# Side-chain recognition between a minibinder and a Bacteroidota sorting domain protein

The target was a secretion system C-terminal sorting domain-containing protein from Bacteroidota: MRNAVSILTIFFFMLTQMSGVMANSADKEIVAKDIKVAEILDKADVYPNPAEDHIFLKISDIKSVSNIKLEVMSIIGTKMKVTHEKIDSGLYKIDLSNIPAGHYYLLLTVDSEKSLKKFLKK

The starting design was a helical minibinder of 87 residues: SPKEELVRKLRGIYPVSPKSMIVITKVMAGEELSEEEREELDSLLAALAFLLFEFGEEIEEAGGDEEKIRDLQYKMSVLFSAIRMLN

Co-folded model of the target and the binder:
């Protein structure tokens, strides 16, 4: 079924639909690209879960996704100070050593598309 | 009731869906949630946490606009309280 990522994606499209109109073919191409990016982010994998001192983010179709921003936030939206590094094409390691045990979200941002991946740090 | 007032304040900040309202009502009543209702709650909590994160970023970038900061702080206090009530 849906996770927090899928619902945020649907919510974003509902807000876009409230403005109501795709005015031309350029607008339709932008919406189609956003849907594709949203699907790529929704399928992205975060592991291990539970995590100890790090997580990995794997994005299968990275060629369709440039410039990804990674942030970790607590369940109350507090931005956590973490570092990350790109290990390979579509593979990132996020260091969790400096944050306490608990539940968190990994916030993925590409252009206007956002996705949240929930994980537990032990 | 304080919880009902909190929900009214929340609905002034975030467009709570009818499905989410059912789940909120059940949590307030201490009722058990189905698996589907727990998934809805988790999604709602993620959305509130994200909105709280964005308001925090806006405060840092407000540049001393006291009216904007005060408004954001009010909204954040409501979101924080809602997350606490629902967890």
């Amino acid at each position: 079924m849906r996770n927090a990522v899928s619902i945020l994606t649907i919510f974003f499209f509902m807000l876009t639909q409230m403005s109501g109109v795709m005015a031309n073919s350029a607008d339709k191409e932008i919406v189609a690209k956003d849907i594709k990016v949203a699907e790529i982010l929704d399928k992205a994998d975060v592991y291990p879960n539970p995590a100890e001192d790090h997580i990995f983010l794997k994005i299968s179709d990275i060629k369709s996704v440039s410039n990804i921003k990674l942030e970790v936030m607590s369940i109350i939206g507090t931005k956590m100070k973490v570092t990350h590094e790109k290990i390979d094409s579509g593979l990132y390691k996020i260091d969790l050593s400096n944050i306490p045990a608990g539940h968190y979200y990994l916030l993925l941002t590409v252009d206007s598309e956002k996705s949240l991946k929930k994980f537990l740090k032990k | 009731s304080p919880k009902e007032e909190l929900v009214r304040k929340l609905r002034g900040i975030y467009p709570v869906s009818p499905k989410s309202m059912i789940v909120i009502t059940k949590v307030m009543a201490g009722e058990e949630l189905s698996e589907e209702e727990r998934e809805e709650l988790d999604s709602l909590l993620a959305a509130l946490a994200f909105l709280l994160f964005e308001f925090g970023e806006e405060i840092e970038e407000a540049g001393g606009d006291e009216e904007k900061i005060r408004d954001l702080q009010y909204k954040m206090s409501v979101l924080f309280s809602a997350i606490r009530m629902l967890n």

The site on the target comprised the strand residues K69, E71, M73, Y105, L107, K114 and L116 and the loop residues S74, I75, I76, G77 and K79, a mixture of hydrophobic and charged groups. At the start, the binder's third helix presented A46, A49, F50, L52 and F53 to this surface, while F80 and I83 of its fourth helix met target I76.

All structures and shifts in binding described here came from computation, not from experiment. Each variant was made by mutating the best binder so far, the incumbent, and was compared with it.

## 1. F50D

F50D was predicted to diminish binding greatly. The binder's phenylalanine had rested against target M73, L107 and K114, whereas the aspartate variant could not be placed reliably. A charged carboxylate probably paid too much to shed its water on this largely nonpolar patch. The starting design remained the incumbent.

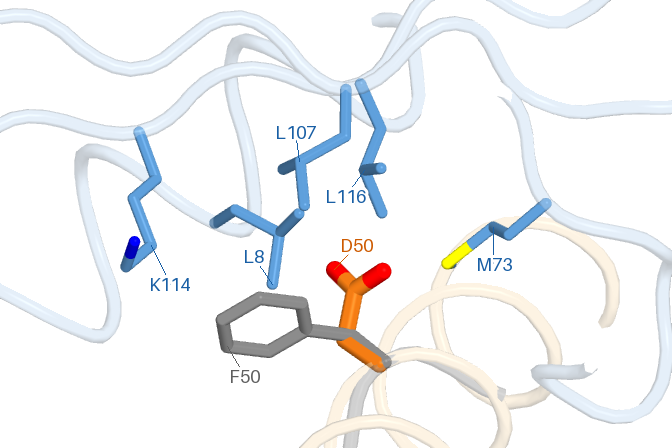
F50D laid onto the earlier pose, with the old side chain gray, the new one orange and target residues, including M73, L107 and K114, blue. Each close-up shows one of several predicted models, with close polar atoms joined by dashes; the text goes by what most predictions agree on, which may be fewer bonds.

## 2. L52N

With L52N, predicted affinity was far higher. Leucine had packed against I76 in the target loop; asparagine instead formed a hydrogen bond to that residue's backbone, and binder A49 also gained contact with target I76. The loop's main chain apparently offered a polar partner that a hydrocarbon side chain could not satisfy. This variant became the incumbent.

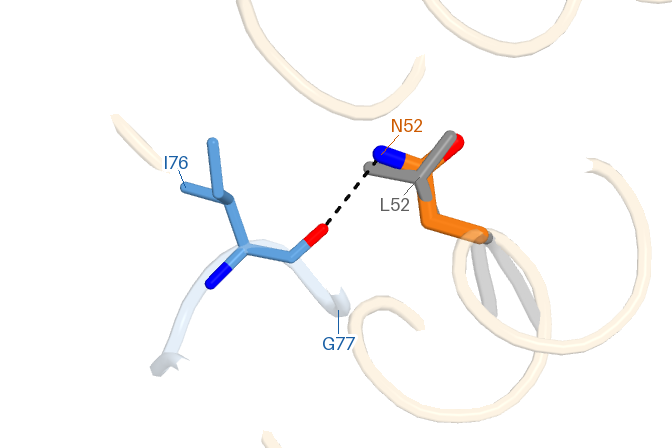
L52N beside target I76 and G77.

## 3. A49N

The A49N variant was much less likely to bind, by the model, and was dropped. The binder's alanine had sat against target I76 and Y105, and no dependable binding geometry emerged with asparagine. A space suited to a methyl group may have been unable to take a larger, polar amide.

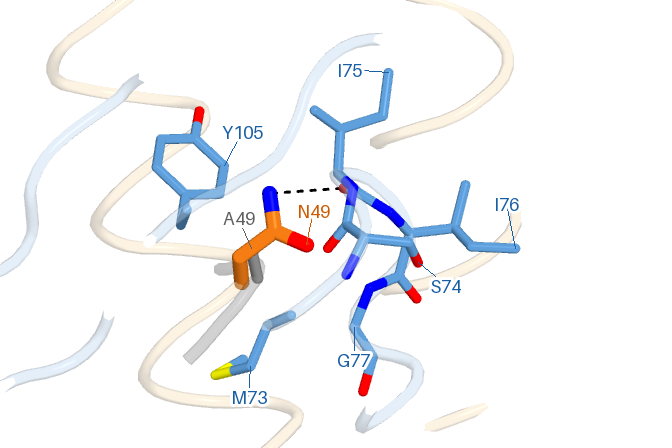
A49N with target I75, I76 and Y105.

## 4. F53D

F53D was expected to give a far weaker binder and was not kept. The ring had spanned strand and loop, touching target E71, M73, G77, K79 and L107. With aspartate, the arrangement of the complex was uncertain. Loss of that broad cover, together with a negative charge near target E71, was a plausible cause.

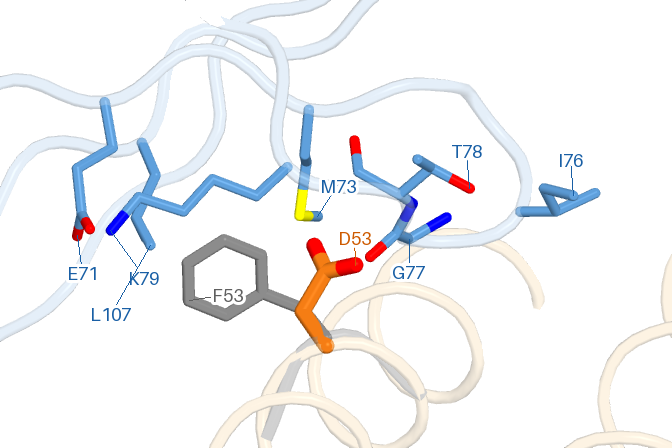
F53D laid onto the earlier pose, among target E71, M73, G77, K79 and L107.

## 5. L45R + N87V

Together, L45R + N87V were predicted to diminish binding, so the incumbent stood. Binder position 45, in the third helix, only grazed target Y105 as either leucine or arginine. At the binder's C terminus, valine lost the faint contact that asparagine had made with target I75. These marginal contacts did not explain the decline, and neither mutation could be singled out.

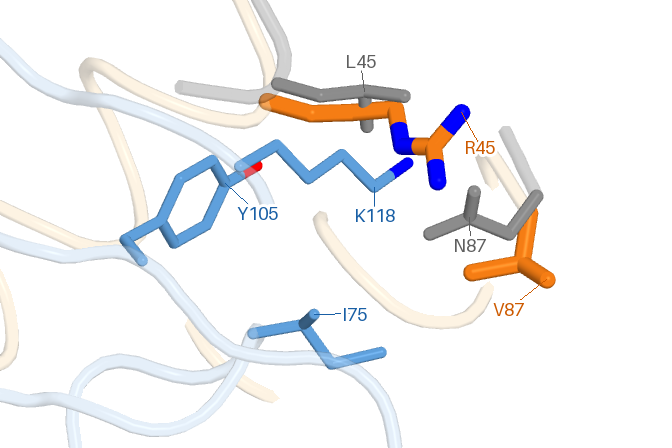
L45R + N87V with target I75, Y105 and K118.

## 6. S43Y + A47L

Predicted affinity was about the same with S43Y + A47L, and the pair was not retained. Binder S43 had brushed target V5, while A47 had no lasting partner. Neither larger replacement engaged the target consistently, which suggested that these third-helix positions lay outside the working interface.

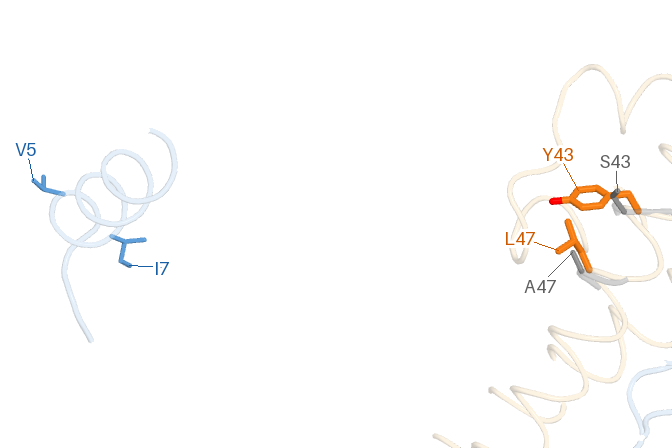
S43Y + A47L with target V5 and I7.

## 7. F50L

F50L was predicted to boost binding. In the incumbent, the phenylalanine had packed against target L107 and K114, and leucine preserved those contacts. An aromatic ring was therefore dispensable. The smaller hydrophobe may have fitted more comfortably, although the contacts alone did not show why. L50 was carried forward alongside N52.

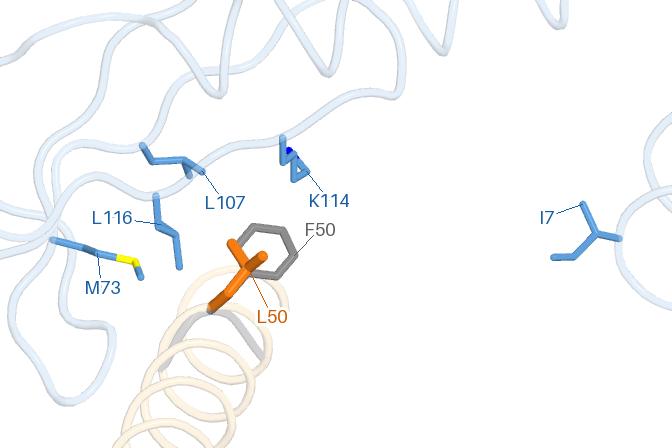
F50L near target M73, L107, K114 and L116.

## 8. F53N

The F53N variant was expected to be a weaker binder and was set aside. Asparagine still touched target M73 and G77 and added a hydrogen bond to the G77 backbone, but it gave up target E71, K79 and L107. Elsewhere, binder E54 gained a salt bridge with target K114. The new polar interactions seemed insufficient to repay the lost packing.

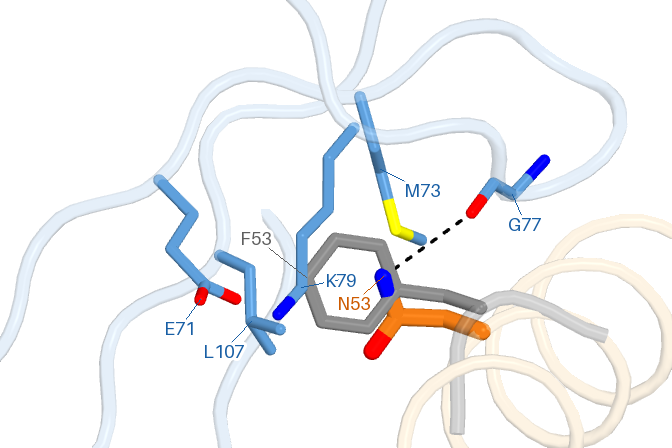
F53N with target E71, M73, G77, K79 and L107.

## 9. N52S + F80E

Predicted affinity was higher for N52S + F80E. Serine maintained the hydrogen bond to the backbone of target I76 with a shorter side chain. On the binder's fourth helix, glutamate packed against the same isoleucine as phenylalanine had, perhaps using its methylene groups while its charge stayed in water. Neither mutation was tried alone, so the gain belonged to the pair. Both joined L50 in the new incumbent.

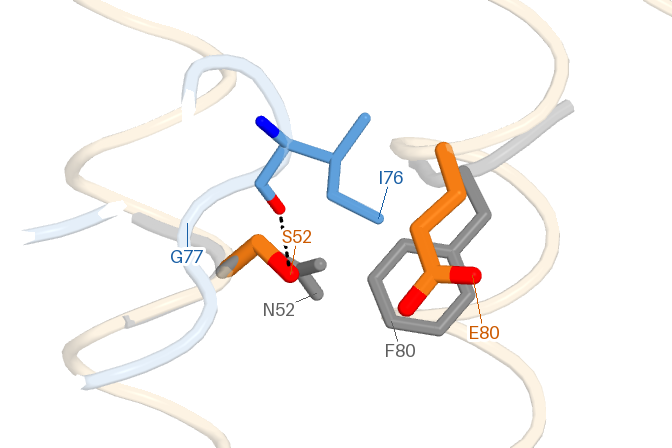
N52S + F80E beside target I76 and G77.

## 10. L50I

L50I made the design far less likely to bind, by the model, and leucine stayed. Contact shifted from target L107 and K114 to target L116. Isoleucine matches leucine in size but branches closer to the backbone, so the loss suggested that this patch selected for shape as well as hydrophobicity.

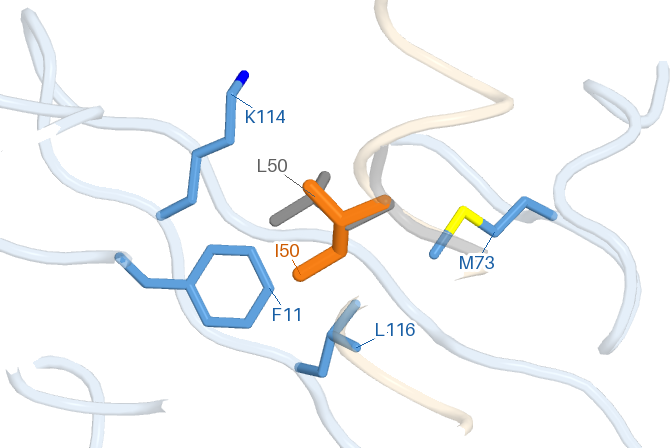
L50I, with the old binder laid onto the new pose, near target M73, K114 and L116.

## 11. N87M

N87M left predicted affinity essentially unchanged and was not adopted. Methionine packed against target I75, which asparagine had only skimmed. A nonpolar contact at the binder's last residue may have been worth little because chain ends tend to be mobile.

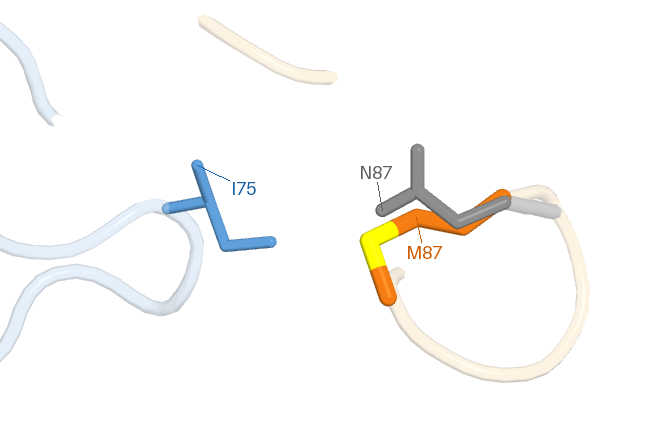
N87M beside target I75.

## 12. D42E

The D42E variant was about as likely to bind as the incumbent, by the model, and did not replace it. Aspartate, in the binder's third helix, had lightly touched target Y105; the longer glutamate reached target K118 and formed a salt bridge. Water competes well for peripheral charges, which could explain the lack of benefit.

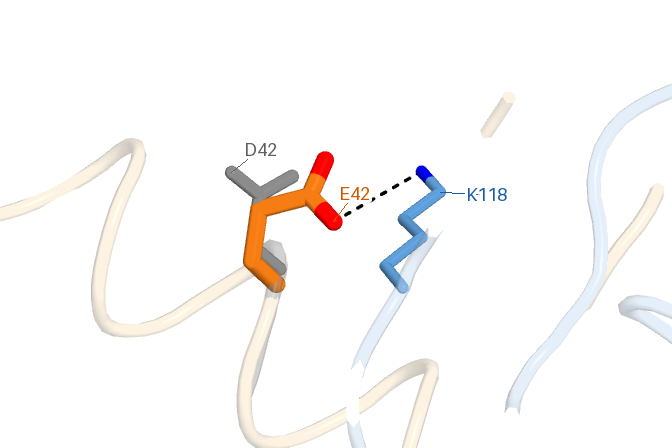
D42E with target K118.

## 13. L50M + E80L

L50M + E80L was predicted to diminish binding sharply, and both mutations were discarded. Methionine retained target K114 but exchanged target L107 for L116, while leucine at binder position 80 still met target I76. The loss of target L107 echoed L50I and hinted at a poor fit at position 50, although E80L could also have contributed.

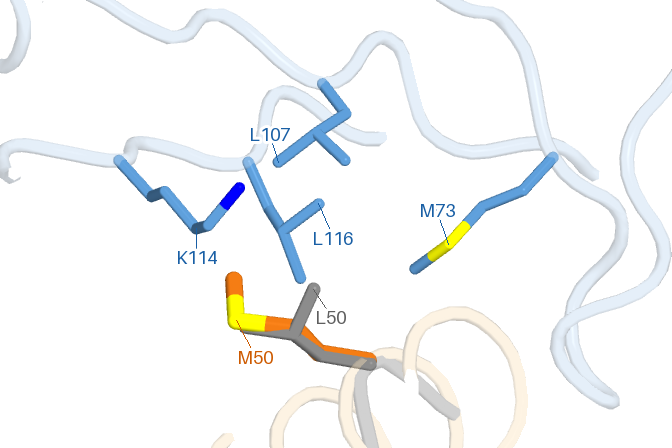
L50M among target M73, L107, K114 and L116.

## 14. A49Q + F53Y

A far weaker binder was expected from A49Q + F53Y, leaving the incumbent in place. Binder A49 had lain against target Y105, and F53 had covered the surface around target M73; the variant had no trustworthy placement. Crowding by glutamine would have been consistent with A49N, but the effect of the tyrosine hydroxyl could not be separated from it.

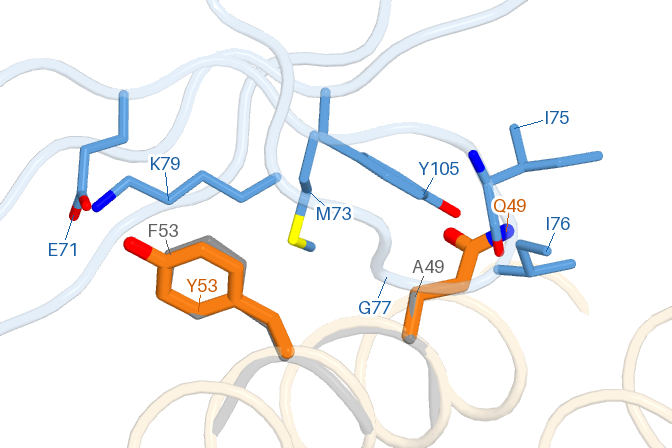
A49Q + F53Y laid onto the earlier pose, with target E71, M73, K79 and Y105.

## 15. A49Q + L50W

With A49Q + L50W, predicted affinity was much lower, and the variant was rejected. Alanine had met target Y105 and leucine had met target L107 and K114, but no convincing complex was obtained once both were enlarged. Added bulk at either position may have kept the third helix from seating.

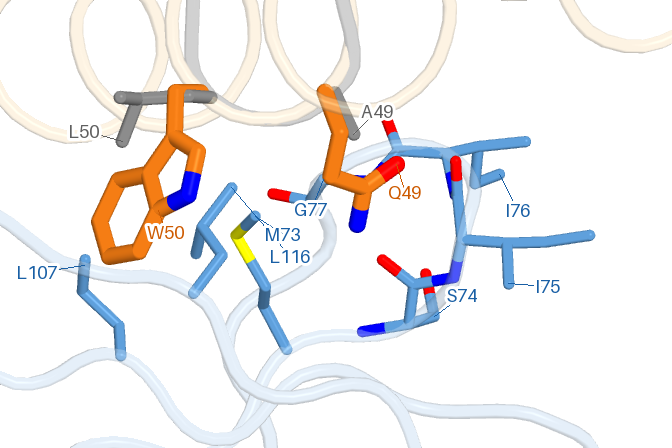
A49Q + L50W laid onto the earlier pose, near target M73, I75, L107 and L116.

## 16. F53D

F53D, now in a binder carrying L50, S52 and E80, was again predicted to diminish binding severely. The ring's contacts with target E71, M73, G77, K79 and L107 gave way to an unresolved binding mode. The gains elsewhere had apparently not made aspartate tolerable, and phenylalanine was kept.

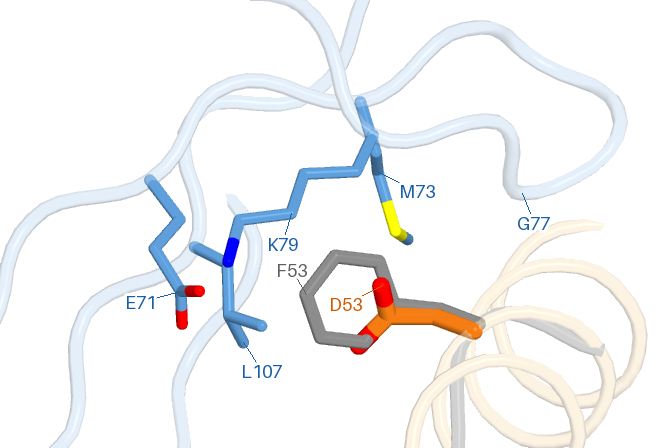
F53D laid onto the earlier pose, with target E71, M73, G77, K79 and L107.

## 17. N87L

N87L was expected to make the binder neither appreciably stronger nor weaker, so asparagine remained. Like methionine, leucine turned a glancing contact with target I75 into packing. The agreement between these variants suggested that covering this isoleucine from the binder's terminus added little.

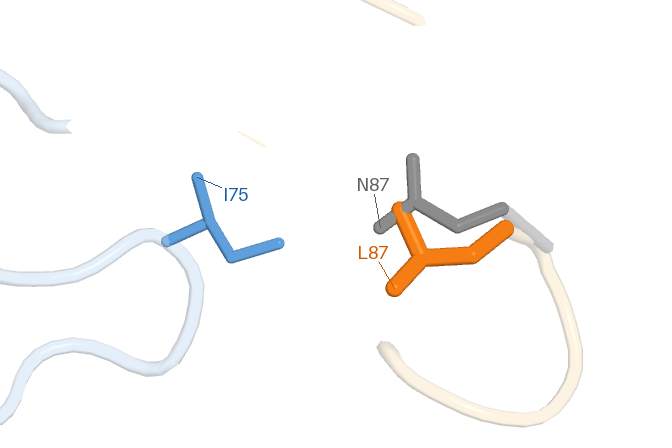
N87L next to target I75.

## 18. F53R

The F53R variant was less likely to bind, by the model, and was not carried forward. Arginine formed a salt bridge with target E71 and still lay along target M73, G77 and K79. However, it lost target L107 and brought a positive charge close to target K79. Its long side chain probably replaced part of the ring's packing, with repulsion offsetting some of the ion pair's value.

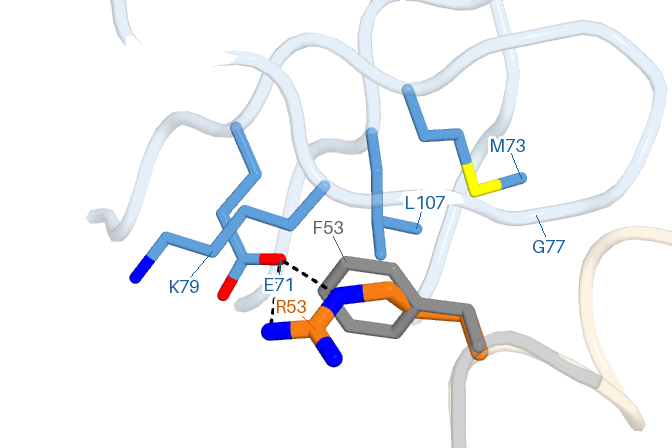
F53R among target E71, M73, G77, K79 and L107.

## 19. F53V

Predicted affinity was far lower with F53V, and the incumbent held. Valine reached only target M73 and G77, losing E71, K79 and L107, and binder L50 also lost its contact with target L107. Hydrophobicity alone thus seemed inadequate: valine lacked both the reach of phenylalanine and the polar interactions that may have cushioned the losses with asparagine and arginine.

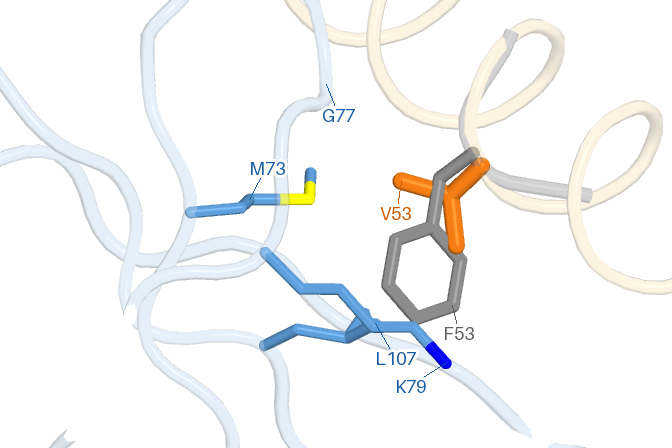
F53V, with the old binder laid onto the new pose, near target M73, G77, K79 and L107.

## The final design and the target's preferences

The best design was variant 9, which carried F50L + L52S + F80E relative to the start: SPKEELVRKLRGIYPVSPKSMIVITKVMAGEELSEEEREELDSLLAALALLSFEFGEEIEEAGGDEEKIRDLQYKMSVLESAIRMLN

It was expected to be a far stronger binder than the starting design, and its interface was modelled with confidence.

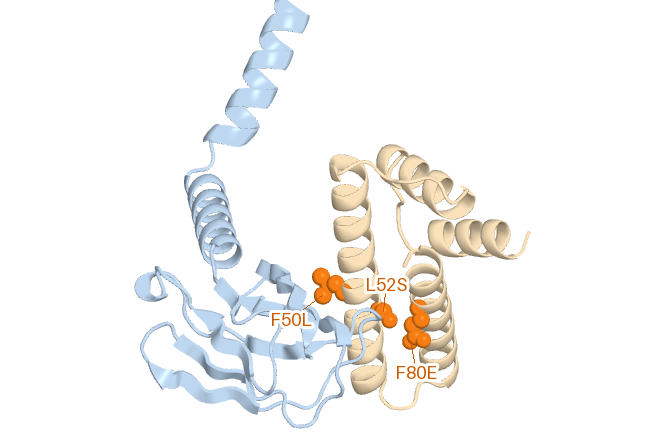
The whole final complex, with the target pale blue, the binder pale orange and side chains that differ from the start as orange spheres.

The predictions favored a closely fitted nonpolar face on the binder's third helix. Position 53 did best with phenylalanine, spread across target M73 and its neighbors, and position 50 with leucine, set against target L107 and K114. Alanine suited position 49, against target Y105. Binder A46 and I83 also packed on the target, and binder E57 sat near the like charge of target E71, but these positions were never varied.

At the target loop, the predictions favored a small polar residue at binder position 52, asparagine or serine, hydrogen-bonded to the backbone of target I76. The best combination paired serine with glutamate at binder position 80. Extra contacts from binder positions 42 and 87, and extra bulk at 43 and 47, brought no predicted gain.

The binder changes to avoid, by the model, were aspartate or a β-branched residue at 50 or 53, trading the ring at 53 for a hydrogen bond or salt bridge, and a larger polar side chain at 49. Methionine or tryptophan at 50, tyrosine at 53 and leucine at 80 were suspect too, although each was seen only in a double mutant.